Nanobody replacements against a Hydrogenimonas beta-lactamase

The target is a beta-lactamase from Hydrogenimonas, possibly just one domain of it. The site is mostly helical and mixes acidic side chains with aromatic rings and methionines.

Target sequence: MEEKQYTLDEAIELYENEKYEESLKALKQHKKNAEAQYYLGMIYYEGFGVEKDIETAKYWFKRASRQGSLDGEYMLLCCEGNTTSCCKA

Starting nanobody: QVQLVETGGGLVQPGGSLRLSCTASGFFIGFYYMNWVRQAPGKGLEWLSSIRRNSGTTTYADSVKGRFTISRDNAKNTLYLQMNSLQPDDTAVYFCARSPGKILSGKHAYWGQGTQVTVSS

Backbone model:
Amino acid sequence: MEEKQYTLDEAIELYENEKYEESLKALKQHKKNAEAQYYLGMIYYEGFGVEKDIETAKYWFKRASRQGSLDGEYMLLCCEGNTTSCCKA
Amino acid sequence: QVQLVETGGGLVQPGGSLRLSCTASGFFIGFYYMNWVRQAPGKGLEWLSSIRRNSGTTTYADSVKGRFTISRDNAKNTLYLQMNSLQPDDTAVYFCARSPGKILSGKHAYWGQGTQVTVSS
Repeated sequence: MEEKQYTLDEAIELYENEKYEESLKALKQHKKNAEAQYYLGMIYYEGFGVEKDIETAKYWFKRASRQGSLDGEYMLLCCEGNTTSCCKA
Repeated sequence: QVQLVETGGGLVQPGGSLRLSCTASGFFIGFYYMNWVRQAPGKGLEWLSSIRRNSGTTTYADSVKGRFTISRDNAKNTLYLQMNSLQPDDTAVYFCARSPGKILSGKHAYWGQGTQVTVSS
């Protein structure tokens, strides 16, 4: 019925407390923000509160990367099978 | 495949020091909480220290604050625990664990097999 409004910080705190279904809803209120896009990517990459979905993860990481997110770029490379870039030795 | 391997345990005299290492593979340690936990003989698990994803903010249990230091080397994908002023009641198996956030007992936590530390005269 009523949709609770979340700040970006609240959405990230939900993620940190493993309240992933609520975090996902909160992050979707910030779809254009690069940091939120990174966390959306992580949720689908790991399957946090959803079925793991690498293609959806890549979509969100790519959006974050396009806005200059280095974390998004790193994770996009991981998803594309560049496994050595995930764990720099 | 996520894997955590602890090394550096051993026998040390009271007052001594050890540095434990935890080498991670299959993920980048900088994007997860990394944790040290120990289990003394016949006891439950005791959380010791965490280093926060991204920022690297550290936290410590009161029992080890001032004696133990958690750190990470992102380039080597390795977590460390420097243990100083060791006492017999620090004897335990020491585990490293990855968690996505503050909850270590959650179903998304990954654990190493542990390394034995024995502090004895």

All structures and binding changes here are computed predictions, not laboratory measurements. Numbering runs sequentially along each chain, without an antibody scheme. Each design makes replacements in the parent sequence, the best nanobody so far, and they carry forward only if predicted binding improves.

1. Do R to P at position 53 and N to R at position 54 weaken or strengthen predicted binding? R53 salt-bridges target E16 and hydrogen-bonds to target Y39, while N54 hydrogen-bonds to target D71. They strengthen it, giving a new parent sequence. P53 only grazes E16, but R54 bridges target E35 and D71 and rests against Y38. Reaching two acids may outweigh the lost bonds, though neither replacement is tested alone.

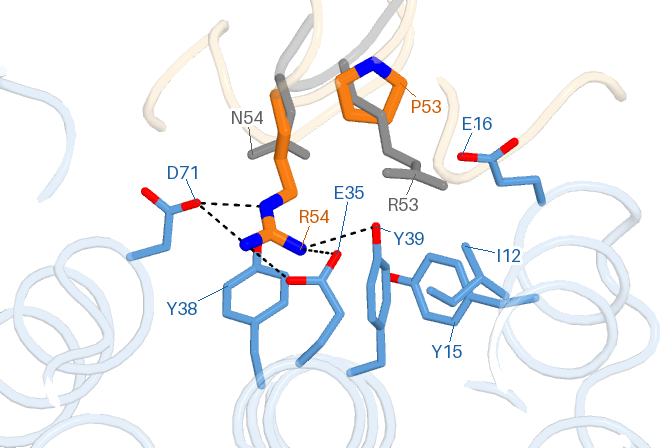
Replacements P53 and R54 (orange, old side chains gray) with target residues (blue) including E16, E35, Y38 and D71. In every panel, a dashed line is a polar contact in that particular model; the text follows the consensus of the predictions, so the two can differ.

2. Is the nanobody predicted to attach better after Y to F at positions 32 and 33 and R to Y at position 98? Y32 and Y33 hydrogen-bond to target E46 and E16 respectively, and R98 salt-bridges E46. No, much less well. Both phenylalanines keep their packing but lack the bonding hydroxyl, and Y98 finds no steady contact. Depriving E46 of two polar partners is a likely cost.

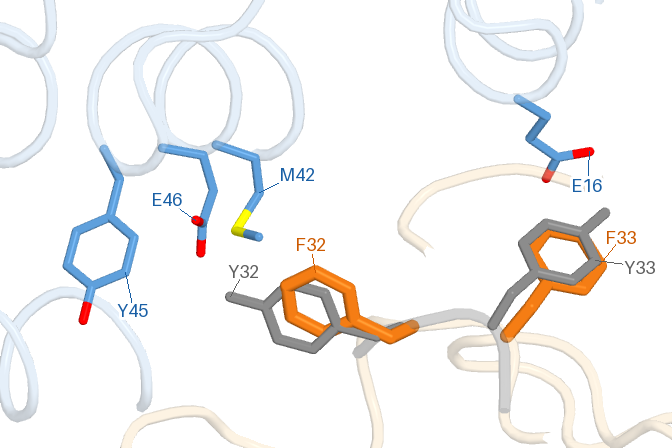
Y to F at positions 32 and 33, with target E16, M42 and E46.

3. What is the predicted outcome of R to L at position 54 and H to G at position 108? R54 pairs with target E35 and D71, and H108 lies against target F48. A large reduction in binding. No reliable bound arrangement emerges, perhaps because leucine has no charge and glycine no ring.

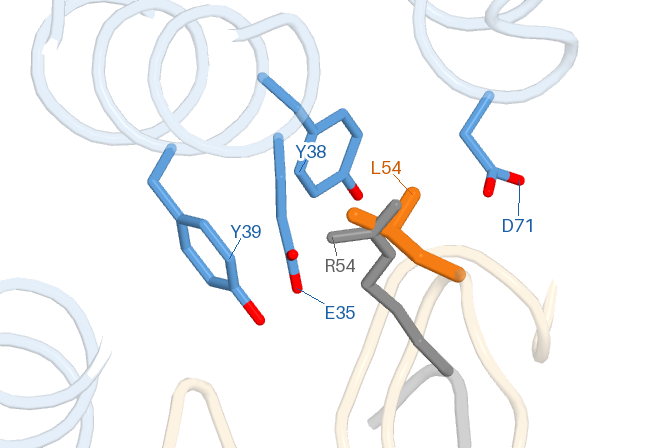
R to L at position 54, with target E35, Y38, Y39 and D71.

4. Do F to W at position 27, P to N at position 53 and G to E at position 101 improve predicted binding? F27 has no steady contact, P53 grazes target E16, and G101 brushes target E16 and E18. No, they make it far worse. The nanobody's placement is uncertain, but those acids might repel the new glutamate.

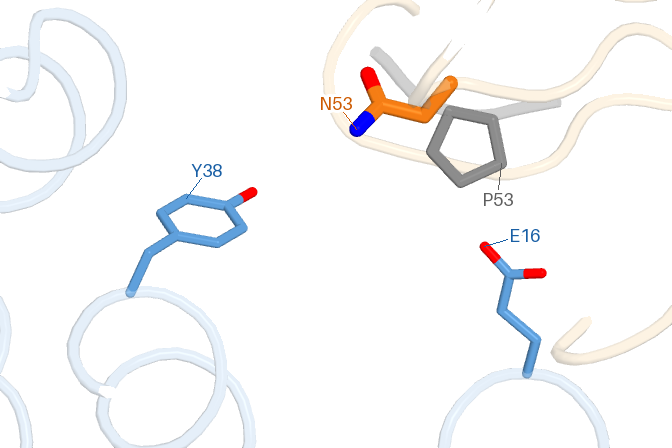
P to N at position 53, overlaid on the parent's pose, with target E16 and Y38.

5. Do Y to F at position 33 and K to E at position 107 weaken or strengthen modelled binding? Y33 touches and hydrogen-bonds to target E16, while K107 has no steady partner. They strengthen it, and both join the parent sequence. F33 keeps only the packing, E107 makes no steady contact, and the nanobody's G101 gains a backbone hydrogen bond to target E18. These contacts do not clearly explain the gain.

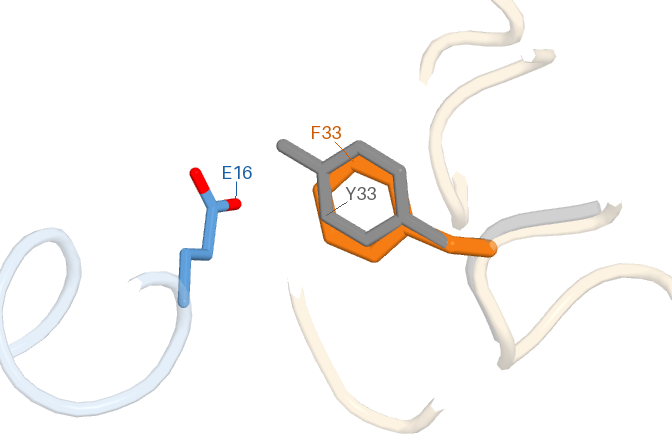
Y to F at position 33, with target E16.

6. Is attachment expected to be better after F to V at position 27, Y to F at position 32 and P to Q at position 100? F27 brushes target S85 and C86, Y32 contacts target M42 and E46, and P100 nestles against target E18, Y20 and F48. No, it is much poorer. No dependable complex emerges. Losing the hydroxyl that bonds to E46, or proline's rigid ring, may be responsible.

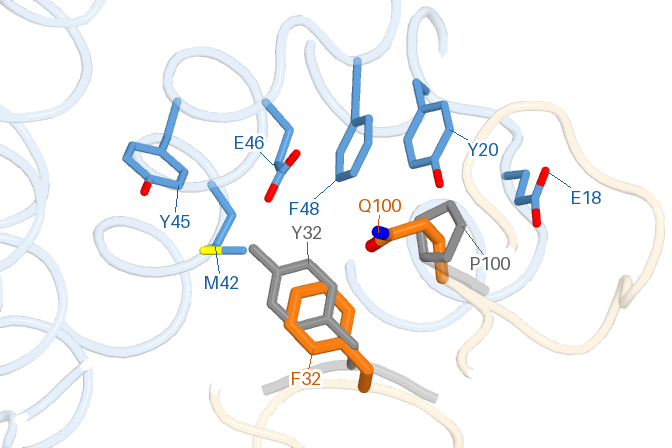
Replacements F32 and Q100, with target E18, Y20, M42, E46 and F48.

7. What happens to predicted binding with F to I at position 28 and F to P at position 31? Both rings touch target Y74, and F31 also meets target D71 and M75. It falls sharply. I28 touches target Y74 and C86, while P31 rests only on target M42. Proline probably cannot cover the same surface and may distort the loop.

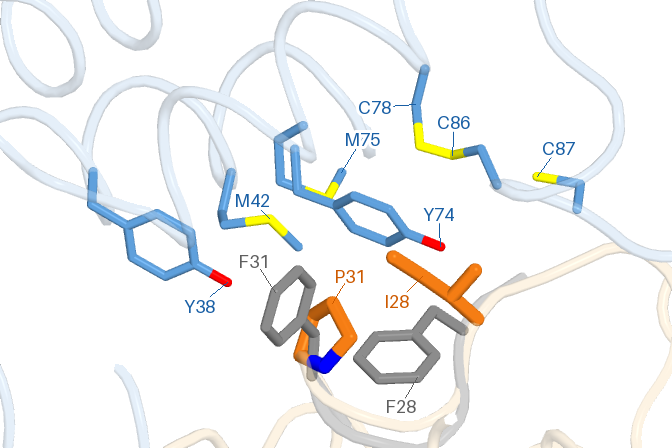
Replacements I28 and P31, with target M42, Y74, M75 and C86.

8. Do R to N at position 54 and I to K at position 103 improve computed binding? R54 salt-bridges target E35 and D71, and I103 has packing and a backbone hydrogen bond with target E18. No, they make it far worse. K103 keeps both contacts, while N54 hydrogen-bonds to target Y39 and D71. The lost salt bridges are the likelier cause.

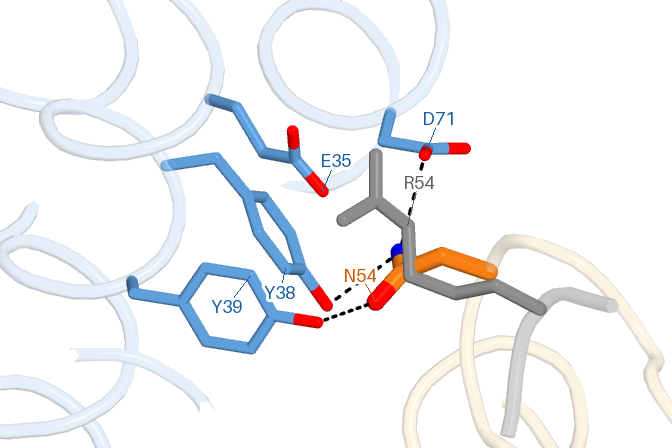
R to N at position 54, with target E35, Y38, Y39 and D71.

9. Do F to Y at position 33, R to N at position 54 and I to K at position 103 weaken or strengthen predicted binding? F33 touches target E16, R54 bridges target E35 and D71, and I103 meets target E18. They weaken it greatly. Y33 hydrogen-bonds to target E16 and Y39, N54 still contacts D71, and K103 touches E18. The added hydrogen bonds apparently cannot replace the salt bridges lost at position 54 and between nanobody R98 and target E46.

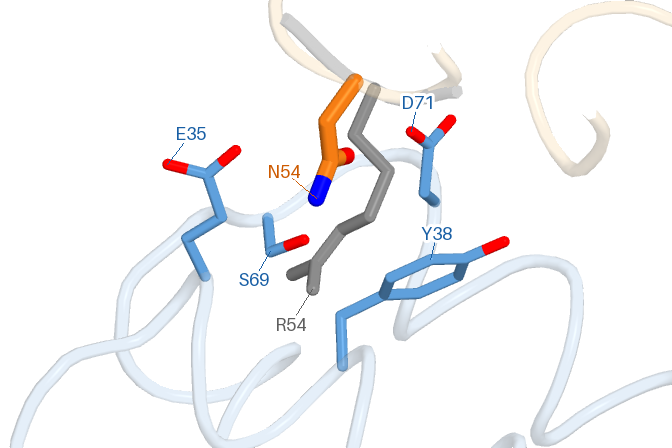
R to N at position 54, the parent overlaid on the new pose, with target E35, Y38 and D71.

10. Is the nanobody predicted to attach better after I to V at position 29, S to T at position 55 and A to D at position 109? None of the old residues steadily touches the target. Yes, it is, and this design becomes the parent sequence. V29 and T55 make no steady contact, and D109 sits near the like-charged target E18. That glutamate gains a hydrogen bond from nanobody S105 but loses those from G101 and I103. The contacts leave the improvement unexplained.

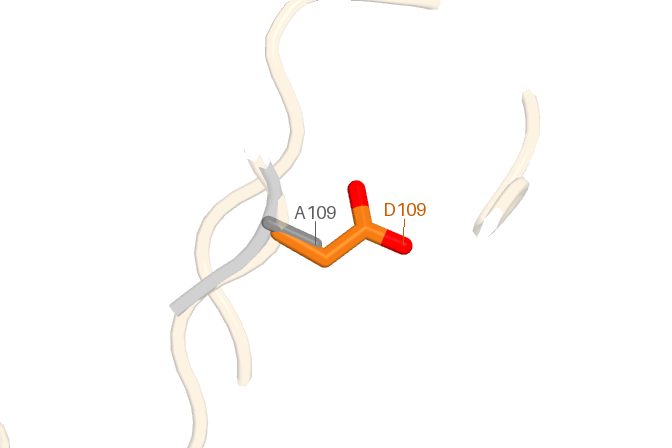
A to D at position 109, with no target residue close enough to draw.

11. What is the modelled outcome of R to Y at position 54 and G to R at position 101? R54 pairs with target E35 and D71, and G101 skims target E16 and E18. A large reduction in binding, with no trustworthy placement. Tyrosine cannot form salt bridges, and arginine may crowd glycine's space.

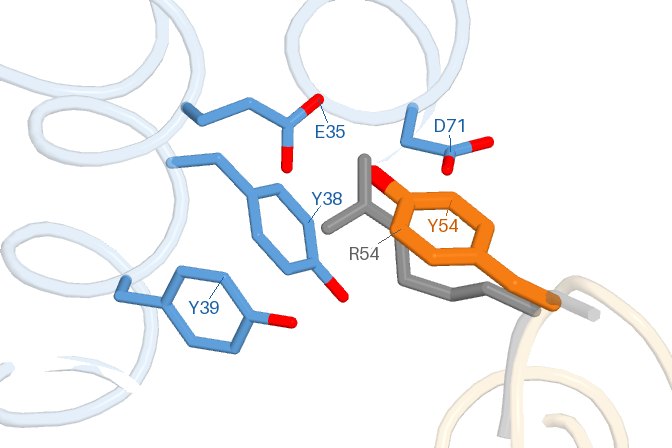
R to Y at position 54, overlaid on the parent's pose, with target E35 and D71.

12. Do F to Y at position 33 and H to G at position 108 improve predicted binding? F33 leans on target E16, and H108 on target F48. No, they make it far worse. The bound geometry is unresolved. Since earlier parent sequences accommodate Y33, losing histidine's packing is the stronger suspect.

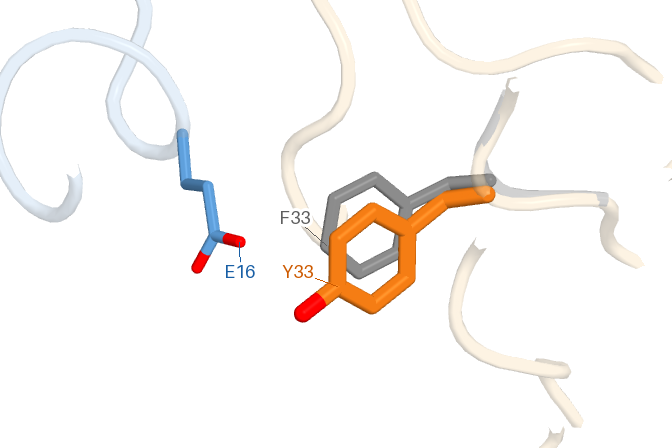
F to Y at position 33, overlaid on the parent's pose, with target E16.

13. Do Y to K at position 32 and K to N at position 102 weaken or strengthen computed binding? Y32 contacts target M42 and E46, while K102 salt-bridges target E13 and bonds backbone to backbone with E16. They weaken it greatly, leaving no reliable complex. Lysine probably packs less well than the ring, and asparagine offers E13 no charge.

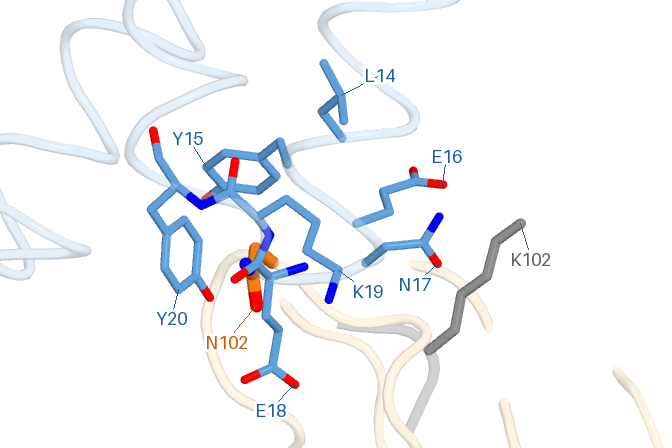
K to N at position 102, overlaid on the parent's pose, with target E16, N17 and E18.

14. Is attachment expected to be better after R to Q at position 52, P to I at position 100 and H to Y at position 108? R52 salt-bridges target E16, and P100 and H108 both touch target F48. No, it is much poorer. The new contacts are uncertain, but lost charge or extra bulk around F48 could be responsible.

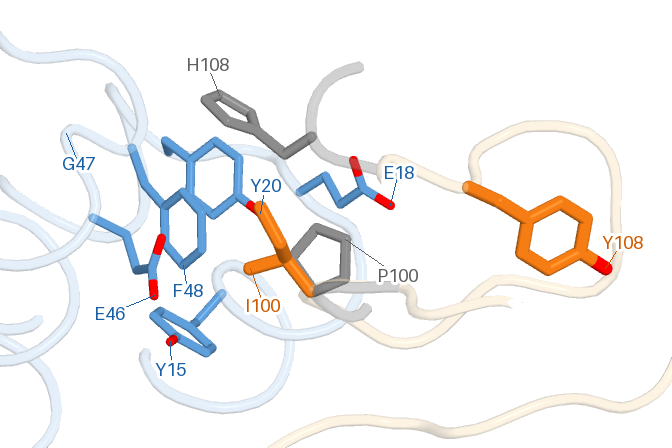
Replacements I100 and Y108, overlaid on the parent's pose, with target E18, Y20 and F48.

15. What happens to predicted binding with F to L at position 31, R to L at position 54 and P to A at position 100? F31 covers target D71, Y74 and M75, R54 bridges target E35 and D71, and P100 meets target E18, Y20 and F48. It drops steeply. Both leucines touch target Y38 and D71, but L31 misses Y74, L54 forms no salt bridges, and A100 keeps only F48. Smaller nonpolar groups seem insufficient here.

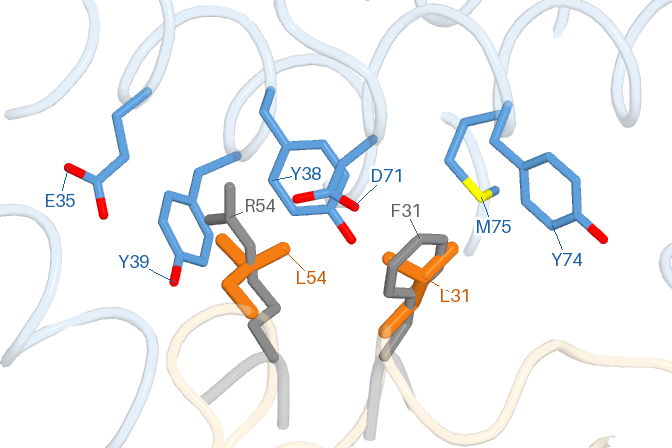
Replacements L31 and L54, with target E35, Y38, D71, Y74 and M75.

16. Do R to G at position 54 and H to G at position 108 improve modelled binding? R54 pairs with target E35 and D71, and H108 rests on target F48. No, they make it far worse. The nanobody finds no convincing position, plausibly because glycine removes both side chains and loosens the loops.

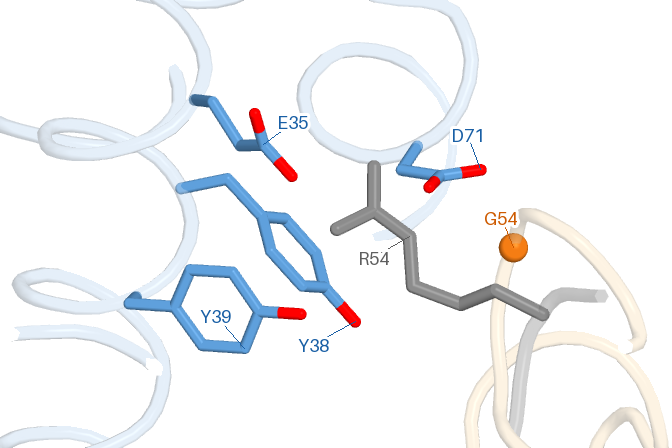
R to G at position 54, with target E35, Y38, Y39 and D71.

17. Do Y to H at position 32 and K to N at position 102 weaken or strengthen predicted binding? Y32 contacts target M42 and E46, and K102 engages target E13 and E16. They weaken it greatly, and the placement is unreliable. Histidine may lack tyrosine's reach, though the charge lost at position 102 could explain both this design and design 13.

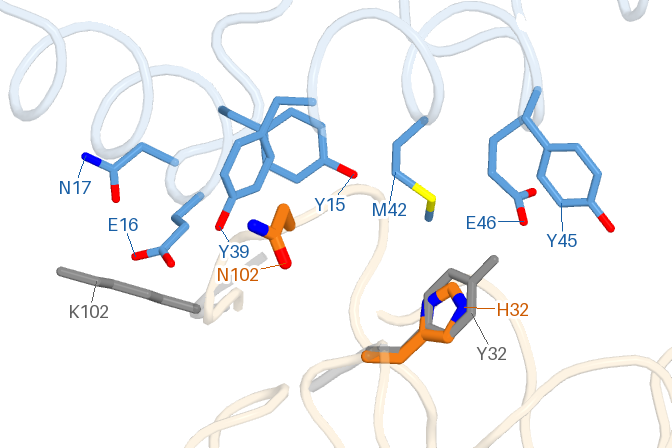
Replacements H32 and N102, overlaid on the parent's pose, with target E16, M42 and E46.

The best overall is design 10, which also carries the replacements from designs 1 and 5. It is predicted to bind far better than the starting nanobody, with moderate confidence in its interface.

Final sequence: QVQLVETGGGLVQPGGSLRLSCTASGFFVGFYFMNWVRQAPGKGLEWLSSIRPRTGTTTYADSVKGRFTISRDNAKNTLYLQMNSLQPDDTAVYFCARSPGKILSGEHDYWGQGTQVTVSS

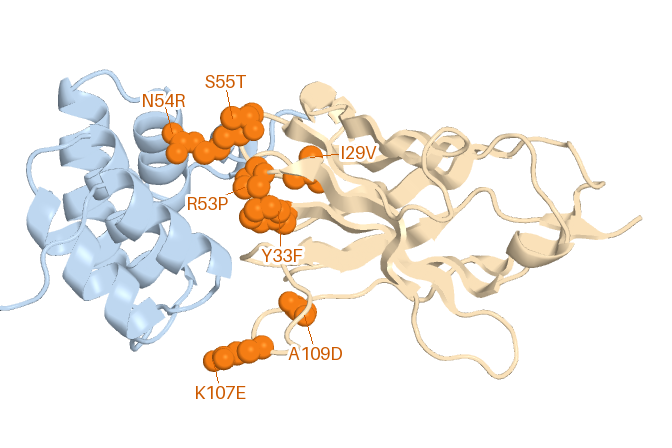
The final complex, with the target pale blue, the nanobody pale orange and side chains that differ from the start as orange spheres.

What does this target want from a binder? The predictions favor positive side chains placed against its acids: nanobody R54 at target E35 and D71, R52 at E16, R98 at E46 and K102 at E13. Placement seems to matter more than net charge, since two improved designs add acidic residues.

They also favor rings for packing: nanobody F31 on target Y74 and M75, Y32 on M42 with a hydrogen bond to E46, F33 on E16, and P100 and H108 on F48. They disfavor neutralizing the salt bridges, especially at position 54, shrinking the side chains at positions 31 and 108, or replacing Y32 or P100. Every design changes several residues, so each position's individual importance remains an inference.